The surface this antibody covers is a stretch of β-sheet and its bordering loops on the molybdopterin synthase sulfur carrier subunit of a Euryarchaeota archaeon. The strands mix greasy side chains with polar and charged ones, and an acidic loop runs alongside them.

The target sequence is: MAEQNARVSVSVVAFGPLKDEIAQNQIVILDNNSTIEHLIRILKIEKWLDQGLTVALNGNRCELSSMLEDGDEVALLPPVSGG

The starting antibody, a pair of heavy and light variable domains, is: VH: EVQLQESGPSLVKPSQTLSLTCSVTGDSVSRHLRSWIRKFPGNKLEYMGYIQLMGLTYYHPSLKSRISITRDTSKNQYYLQLNSVTTEDTATYYCARFPHDYWGQGTSVTVSS VL: DIVLTQSPATLSVTPGDSVSLSCRASQSVDYQLHWYQQKSHESPRLLIKYADERVSGIPSRFSGSGSGTDFTLSINSVETEDFGMYFCQQFYGAPFTFGGGTKLEIK

Predicted complex (target, then binder):
């Protein structure tokens, strides 16, 4: 009854060359229980993972398996020299 | 339990800087994206900009040359500074937390000589 | 900028009437649209998030529908407390924008 098909909104910030592929700032809506990996796939930037992309969740480095919550911020930091 | 409260002057003279404070309780100012939104006479709403957790800001293009959004995590506050105001900046100013589920009560600002 | 056009600008109704408020986007905003109510001298109140998700505590007479470019807020059997302004807001693309509003007023 109070079960909602909860969605989460995360703010995404892209740095460096990522700004040529995705908007520098955007809001992404995901299903509840979504992870950083889901976000990366939605943004279609998987190739950057092999190139050393650093992902910060709420200001802290995180794993691809890290869960996203409503209002979270994800920073996408491509490396100058691999990460 | 989450509360946002705007504070600042209600009257500002043209060419001066408007400075507003949003005080946050029941939540950390560093946890969510923090926004400033204003409502003009005539009921037009404008999303002015926001500050992200890492301190990066986004500003509405029409305001970019004169707006600054900052925060002070030790006071759990964030701020709006709008330079070189004109009478067209007369509005009610709101602070809000993304995804806009919490708003302050708003503060009315008149820009007038 | 993504323009949101709300219609009608004013709805004059009698309590008990059912109404629909329209919000049309100049380009697709998917489901990234919120509806707000703002009564005189109050801050905006989030009613519907993500086009169709009613916020906890909002009466069930409010509902939202639509996706893409055409969105509707429905109020089934308007009550006297419902009179005021209604705004839609998109957050699909920056700058985030609001519609011009629909005023719901007593006939």
């Amino acid at each position: 009854m109070a079960e909602q098909n909860a969605r989460v909104s995360v703010s995404v910030v892209a740095f460096g060359p990522l700004k040529d592929e995705i908007a520098q700032n955007q809001i992404v809506i995901l299903d509840n229980n979504s992870t950083i990996e889901h976000l990366i796939r939605i943004l279609k930037i998987e190739k950057w993972l092999d190139q050393g992309l650093t992902v910060a969740l709420n200001g802290n480095r995180c794993e691809l398996s890290s869960m996203l919550e409503d209002g979270d911020e994800v920073a996408l930091l491509p490396p100058v020299s691999g990460g | 339990e989450v509360q946002l409260q705007e504070s600042g002057p209600s009257l500002v003279k043209p060419s001066q800087t408007l400075s507003l404070t949003c005080s946050v309780t029941g939540d950390s100012v560093s946890r969510h994206l923090r926004s400033w939104i204003r409502k003009f006479p005539g009921n037009k709403l404008e999303y002015m900009g926001y500050i992200q957790l890492m301190g990066l800001t986004y500003y509405h293009p029409s305001l970019k040359s004169r707006i600054s959004i900052t925060r002070d995590t030790s006071k759990n506050q964030y701020y709006l500074q709008l330079n070189s105001v004109t009478t067209e900046d007369t509005a009610t100013y709101y602070c809000a937390r993304f995804p806009h589920d919490y708003w302050g009560q708003g503060t009315s600002v008149t820009v007038s000589s | 900028d993504i323009v949101l056009t709300q219609s009608p600008a004013t709805l004059s109704v009698t309590p008990g009437d059912s109404v629909s408020l329209s919000c049309r986007a100049s380009q697709s905003v998917d489901y990234q649209l919120h509806w707000y109510q703002q009564k005189s001298h109050e801050s905006p109140r989030l009613l519907i998030k993500y086009a169709d998700e009613r916020v906890s505590g909002i009466p069930s007479r409010f509902s939202g529908s639509g996706s893409g470019t055409d969105f509707t807020l429905s109020i089934n059997s308007v009550e006297t407390e419902d009179f005021g302004m209604y705004f839609c807001q998109q957050f699909y693309g920056a700058p985030f924008t609001f519609g011009g509003g629909t005023k719901l007023e007593i006939k």

Antibody residues carry the prefix H: or L:, target residues have none, and numbering runs sequentially along each chain. At the outset, the heavy chain lies against V13, F15 and E73 and reaches the D70–G71–D72 loop, the light chain covers R7 and I29, and both touch S9 and I27.

Every structure and binding outcome here comes from computation, and none has been measured. Each step makes one replacement in the parent sequence, meaning the best design up to that point.

The first replacement, H:F98M, makes the binder less sticky toward the target in the prediction. The phenylalanine in CDR-H3 rests against S9, I27 and G71, spanning strands and loop. With methionine, the complex can no longer be modelled with confidence, so there are no new contacts to compare. A flexible chain may be a poor substitute for a flat, rigid ring here, and H:F98 stays.

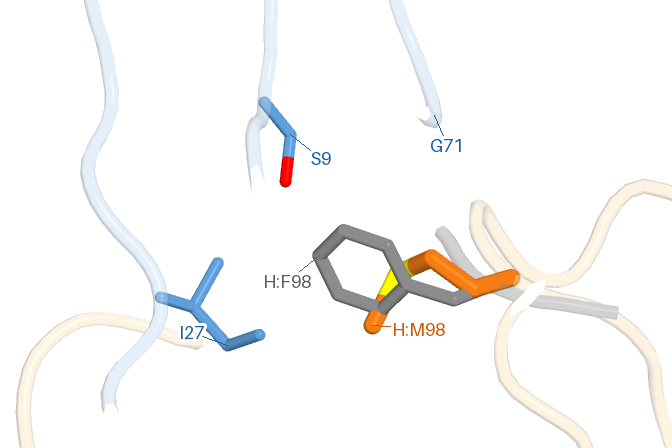
H:F98M beside target residues S9, I27 and G71, with the old side chain in gray, the new one in orange and the target's residues in blue. Each close-up shows one of several predicted models, with close polar atoms joined by dashes; the text follows the consensus of the predictions, so the two can differ.

The H:H32T variant shows essentially unchanged predicted binding. This CDR-H1 histidine only grazes D70 and G71, and the smaller threonine grazes G71 alone. Trading one marginal contact for another seems to matter little, so the parent sequence stands.

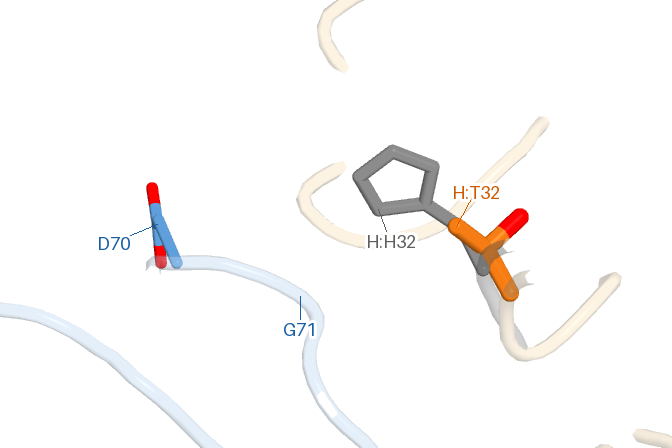
H:H32T next to D70 and G71 of the target.

At the same position, H:H32Y appears to improve binding in the model. Tyrosine settles against G71, where histidine made only light contact. Glycine has no side chain, which leaves its backbone open to a broad aromatic ring, and that fit plausibly outweighs the loss of a contact between H:L56 and V13. The tyrosine joins the parent sequence.

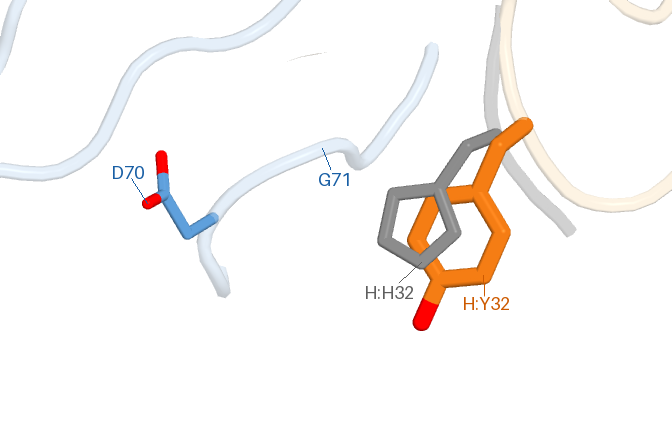
H:H32Y next to D70 and G71 of the target.

For H:Q52L, the predicted verdict is favorable. The CDR-H2 glutamine hydrogen-bonds to N25 and leans on E73, while leucine just brushes S11, V13, N25 and E73. The gains show up around it: H:Y50 now hydrogen-bonds to N25, H:M54 meets V13, and L:Y50 meets V8. Leucine may help its neighbors seat themselves, with N25 still getting a polar partner. It is carried forward.

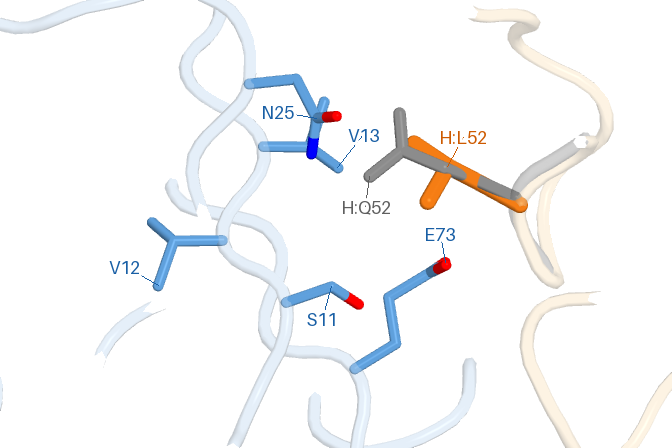
H:Q52L with target residues S11, V12, V13, N25 and E73.

Following H:R31I, the binder is expected to hold the target more weakly. The CDR-H1 arginine forms a salt bridge with D72 and a hydrogen bond to the backbone of G71. Isoleucine can do neither and finds no lasting contact of its own. A long, positive side chain seems well matched to this acidic loop, so arginine remains.

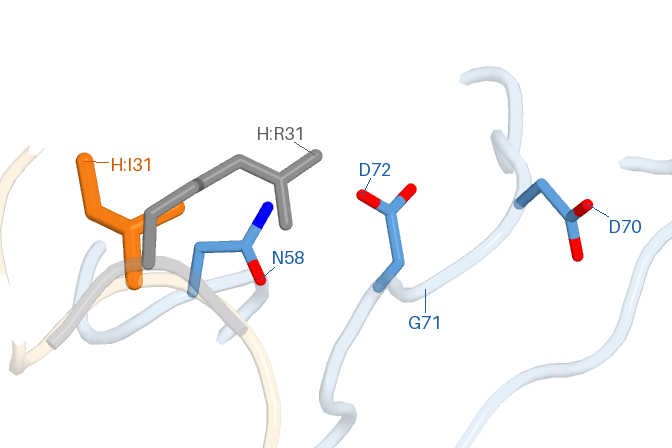
H:R31I with target residues N58, D70, G71 and D72.

The next step, H:L53Y, impairs computed binding. Tyrosine keeps leucine's contacts with N58 and E73, including the backbone hydrogen bond to E73, and extends to G59. Nearby, H:L52 gains contact with E73 and H:L56 with N25, but H:M54 loses V13. The larger ring may shift CDR-H2 away from that hydrophobic residue, and the leucine is retained.

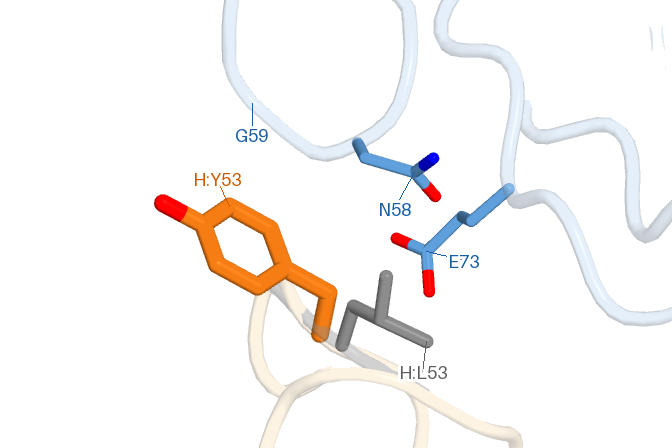
H:L53Y with target residues N58, G59 and E73.

With H:L33F, the modelled binder becomes less sticky. Leucine sits at the edge of contact with S11 and I27, and phenylalanine presses against both. Once again, though, H:M54 comes away from V13. Extra bulk in one place may cost a more useful contact in another, and the parent sequence keeps its leucine.

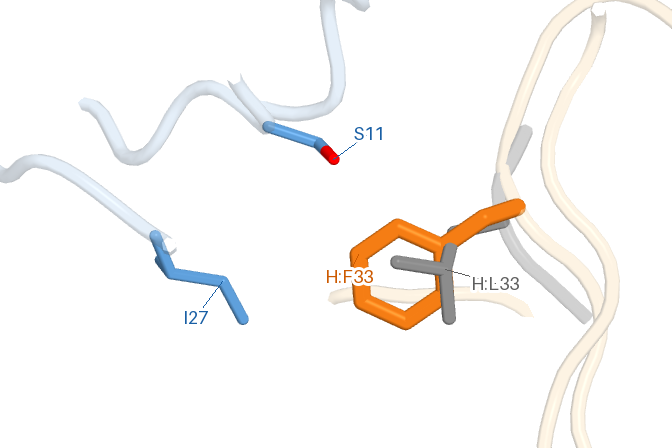
H:L33F beside S11 and I27 of the target.

Over on the light chain, the L:Y31F variant shows about the same predicted binding. Both rings lie against R7, and phenylalanine also reaches I29. The tyrosine hydroxyl seems dispensable at this CDR-L1 position, but removing it brings no clear benefit, so the replacement is not adopted.

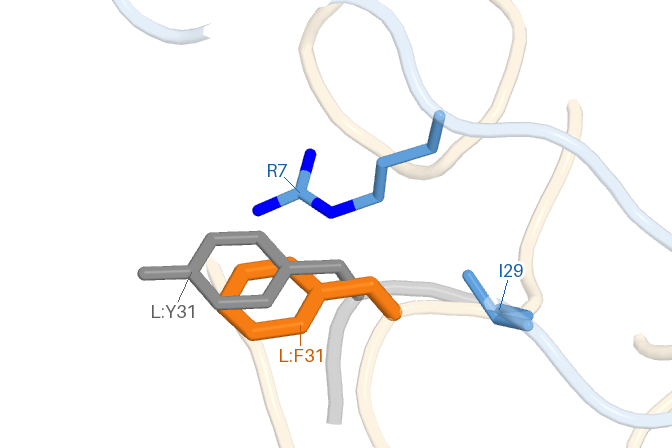
L:Y31F beside R7 and I29 of the target.

H:L52A appears to impair binding severely in the prediction. Leucine's light contacts with S11, V13, N25 and E73 shrink to faint ones with V13 and E73. Beyond that, H:Y50 loses its hydrogen bond to N25, and H:M54 loses both V13 and F15. This supports the idea that leucine's volume props up the surrounding interface, however modest its own contacts look. Leucine stays.

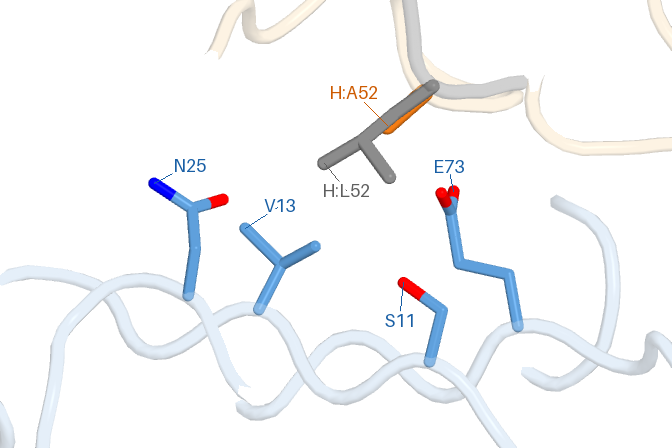
H:L52A with target residues S11, V13, N25 and E73.

The computed verdict on H:M54V is favorable. Methionine touches V13 and F15, whereas valine touches V13 alone in this model, and both make the backbone hydrogen bond to E73. The contacts themselves do not explain the gain. One possibility is that a short, β-branched side chain, with little freedom to move, steadies the backbone pairing. Valine enters the parent sequence.

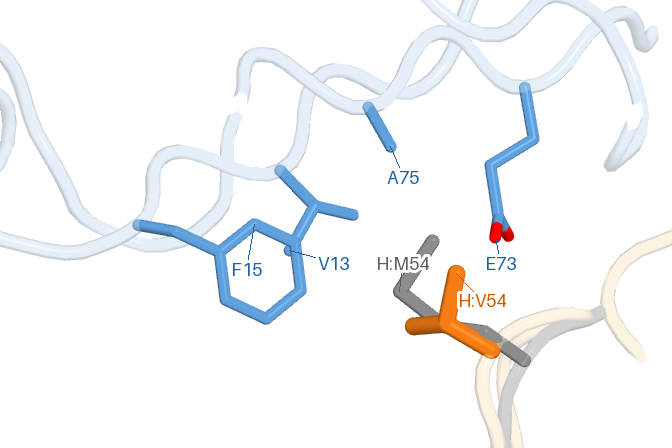
H:M54V with target residues V13, F15, E73 and A75.

After L:Y50W, the binder is predicted to bind more weakly. The CDR-L2 tyrosine lies across R7, S9 and I29 and hydrogen-bonds to S9 and D70. Tryptophan covers the same residues but trades those bonds for a backbone hydrogen bond to R7. Meanwhile, L:E53 loses its salt bridge with R7 and L:F91 loses I29. The larger ring probably crowds its neighbors, and it is set aside.

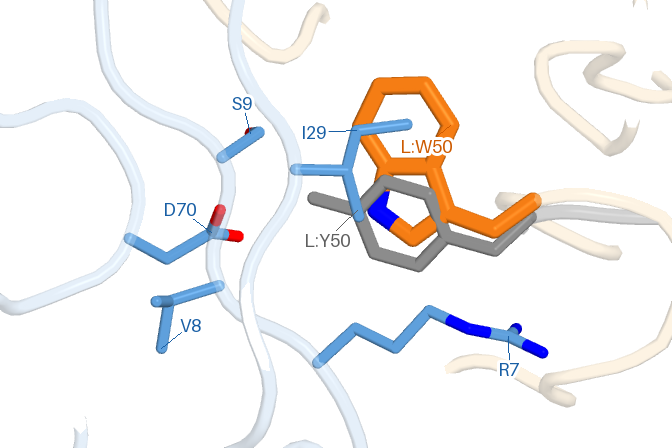
L:Y50W with target residues R7, V8, S9, I29 and D70.

H:P99E sharply impairs modelled binding. The CDR-H3 proline skims D70 and G71. Glutamate makes closer contact with S9 and D70 and hydrogen-bonds to S9, but it puts a negative charge right beside that of D70. L:E53 also loses its contact with A6 and its salt bridge with R7. Charge repulsion is a likely cause, perhaps compounded by the loss of proline's rigidity, so proline is kept.

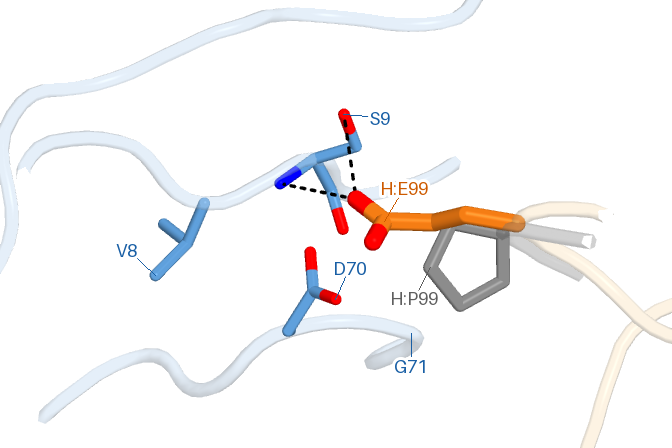
H:P99E with target residues V8, S9, D70 and G71.

L:Y50V makes the binder stickier in the prediction. Valine gives up all of tyrosine's hydrogen bonds and only brushes R7, S9 and I29. Yet the heavy chain gains, as H:L52 meets V13, H:F98 meets V10 and H:P99 meets G71. Taken with the tryptophan result, this suggests that a large ring here keeps other parts of the antibody from settling onto the target. Valine becomes part of the parent sequence.

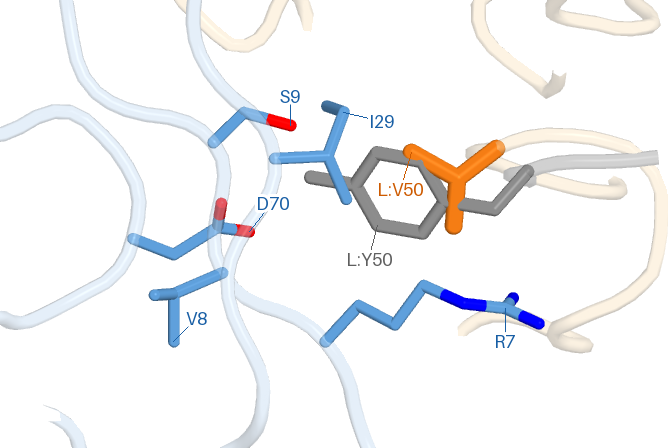
L:Y50V with target residues R7, V8, S9, I29 and D70.

The H:V54L variant shows much poorer predicted binding. In the current parent sequence, valine touches both V13 and F15. Leucine keeps F15 and the backbone hydrogen bond to E73 but lets go of V13. Elsewhere, H:R31 loses contact with N58 and H:P99 with G71, while H:R31 and L:Q32 gain hydrogen bonds to the backbones of G71 and I27, and L:V50 gains I29. Since valine outdoes both methionine and leucine, its compact shape seems to matter beyond simple greasiness, and it stays.

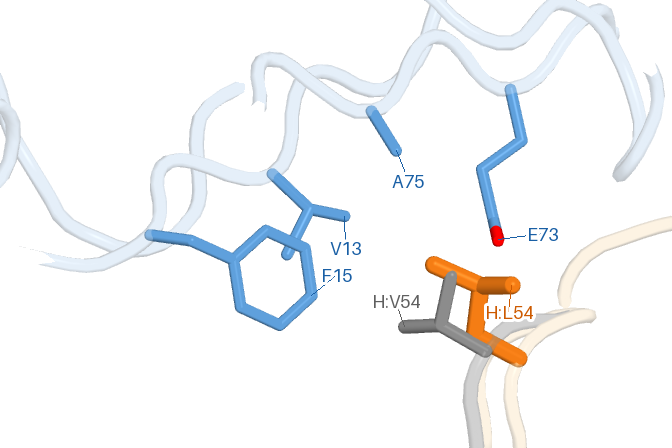
H:V54L with target residues V13, F15, E73 and A75.

H:Y32K appears to weaken binding in the model. Lysine keeps tyrosine's contact with G71 and adds a hydrogen bond to the backbone of D70, and L:K49 gains one to N5. However, neighboring H:R31 loses its salt bridge with D72 and its hold on N58. A second positive charge may unsettle the arginine already serving this loop, so tyrosine remains.

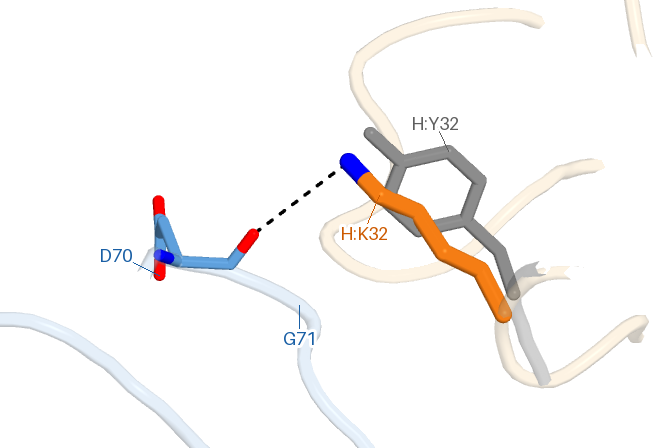
H:Y32K next to D70 and G71 of the target.

For L:Q32F, the predicted verdict is unfavorable. The CDR-L1 glutamine rests on I29, while phenylalanine reaches both I27 and I29, and L:V50 also closes on I29. An aromatic ring looks like a natural partner for two isoleucines, and the contacts leave the decline unexplained. The parent sequence keeps glutamine.

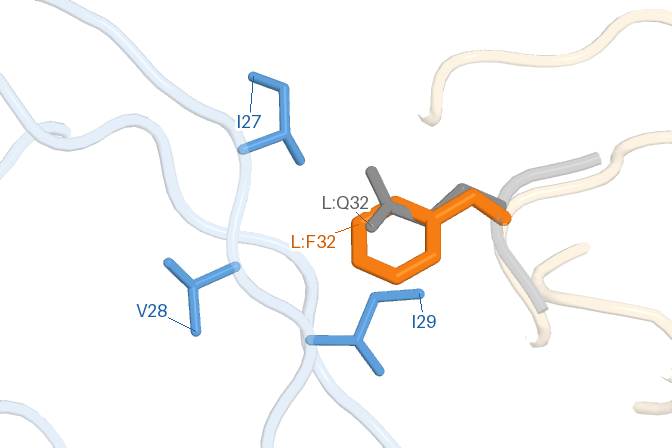
L:Q32F with target residues I27, V28 and I29.

Following L:A94I, the binder is expected to bind about as strongly as before. The CDR-L3 alanine has no consistent contact with the target. Isoleucine just reaches N25, and H:Y58 gains a contact there too. These additions at the rim apparently count for little, and alanine stays.

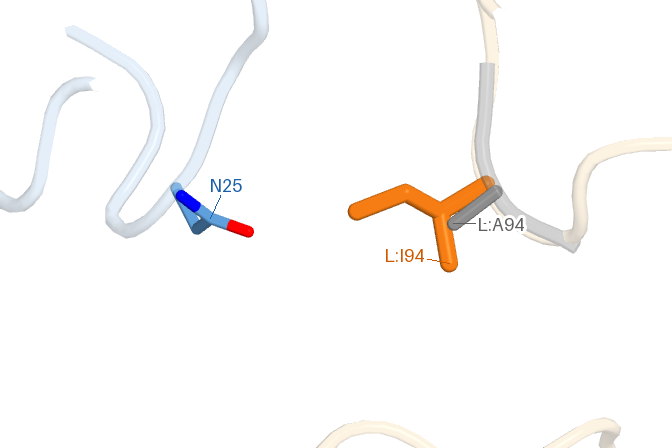
L:A94I near N25 of the target.

L:D52E doesn't noticeably move computed binding. Aspartate and glutamate both form a salt bridge with R7, whose long, flexible side chain can presumably accommodate either reach. The parent sequence is left as it is.

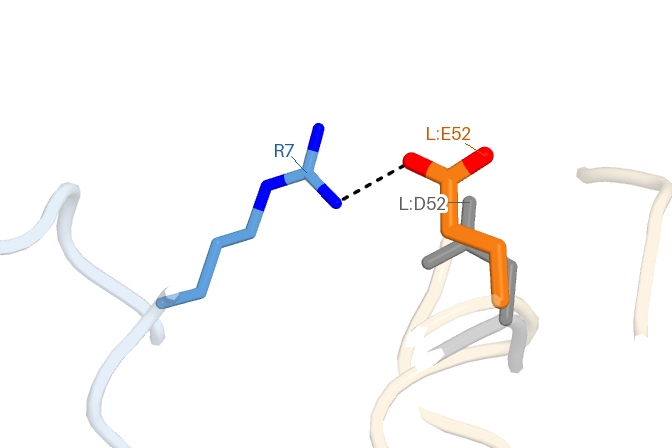
L:D52E near R7 of the target.

The best design overall therefore carries H:H32Y, H:Q52L, H:M54V and L:Y50V. It is predicted to bind far better than the starting antibody, and its interface is modelled with confidence.

Its sequence is: VH: EVQLQESGPSLVKPSQTLSLTCSVTGDSVSRYLRSWIRKFPGNKLEYMGYILLVGLTYYHPSLKSRISITRDTSKNQYYLQLNSVTTEDTATYYCARFPHDYWGQGTSVTVSS VL: DIVLTQSPATLSVTPGDSVSLSCRASQSVDYQLHWYQQKSHESPRLLIKVADERVSGIPSRFSGSGSGTDFTLSINSVETEDFGMYFCQQFYGAPFTFGGGTKLEIK

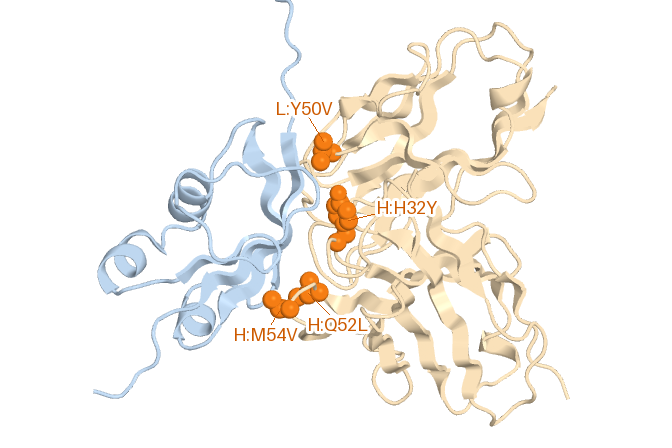
The whole final complex, with the target in pale blue, the binder in pale orange and the side chains that differ from the start as orange spheres.

So what does this target want? Around V13, F15 and E73, the predictions favor closely sized aliphatic side chains in CDR-H2: leucine at H:52 for support, leucine at H:53, and compact valine at H:54. The last two also make backbone hydrogen bonds to E73, while H:Y50 supplies a polar partner for N25. In the middle, the models favor an aromatic H:F98 across S9, V10, I27 and G71, with L:F91 and L:Q32 covering the neighboring isoleucine patch. A small valine at L:50 seems to leave room for the heavy chain to close in.

At the acidic loop, the favored arrangement is arginine at H:31 paired with D72, tyrosine at H:32 against G71, and proline at H:99 beside D70, which forms a salt bridge with the framework residue L:K49. R7 is met by the acidic L:D52 and L:E53 and by a ring at L:31, with either acid tolerated at L:52 and either tyrosine or phenylalanine at L:31.

The predictions disfavor a negative charge at H:99, a lysine next to H:R31, and the loss of that arginine or of the ring at H:98. They also go against shrinking H:52 to alanine, lengthening H:54, or placing bulky aromatics at H:33, H:53, L:32 or L:50. On this surface, a side chain that makes more contacts of its own often fares worse than one that lets its neighbors fit.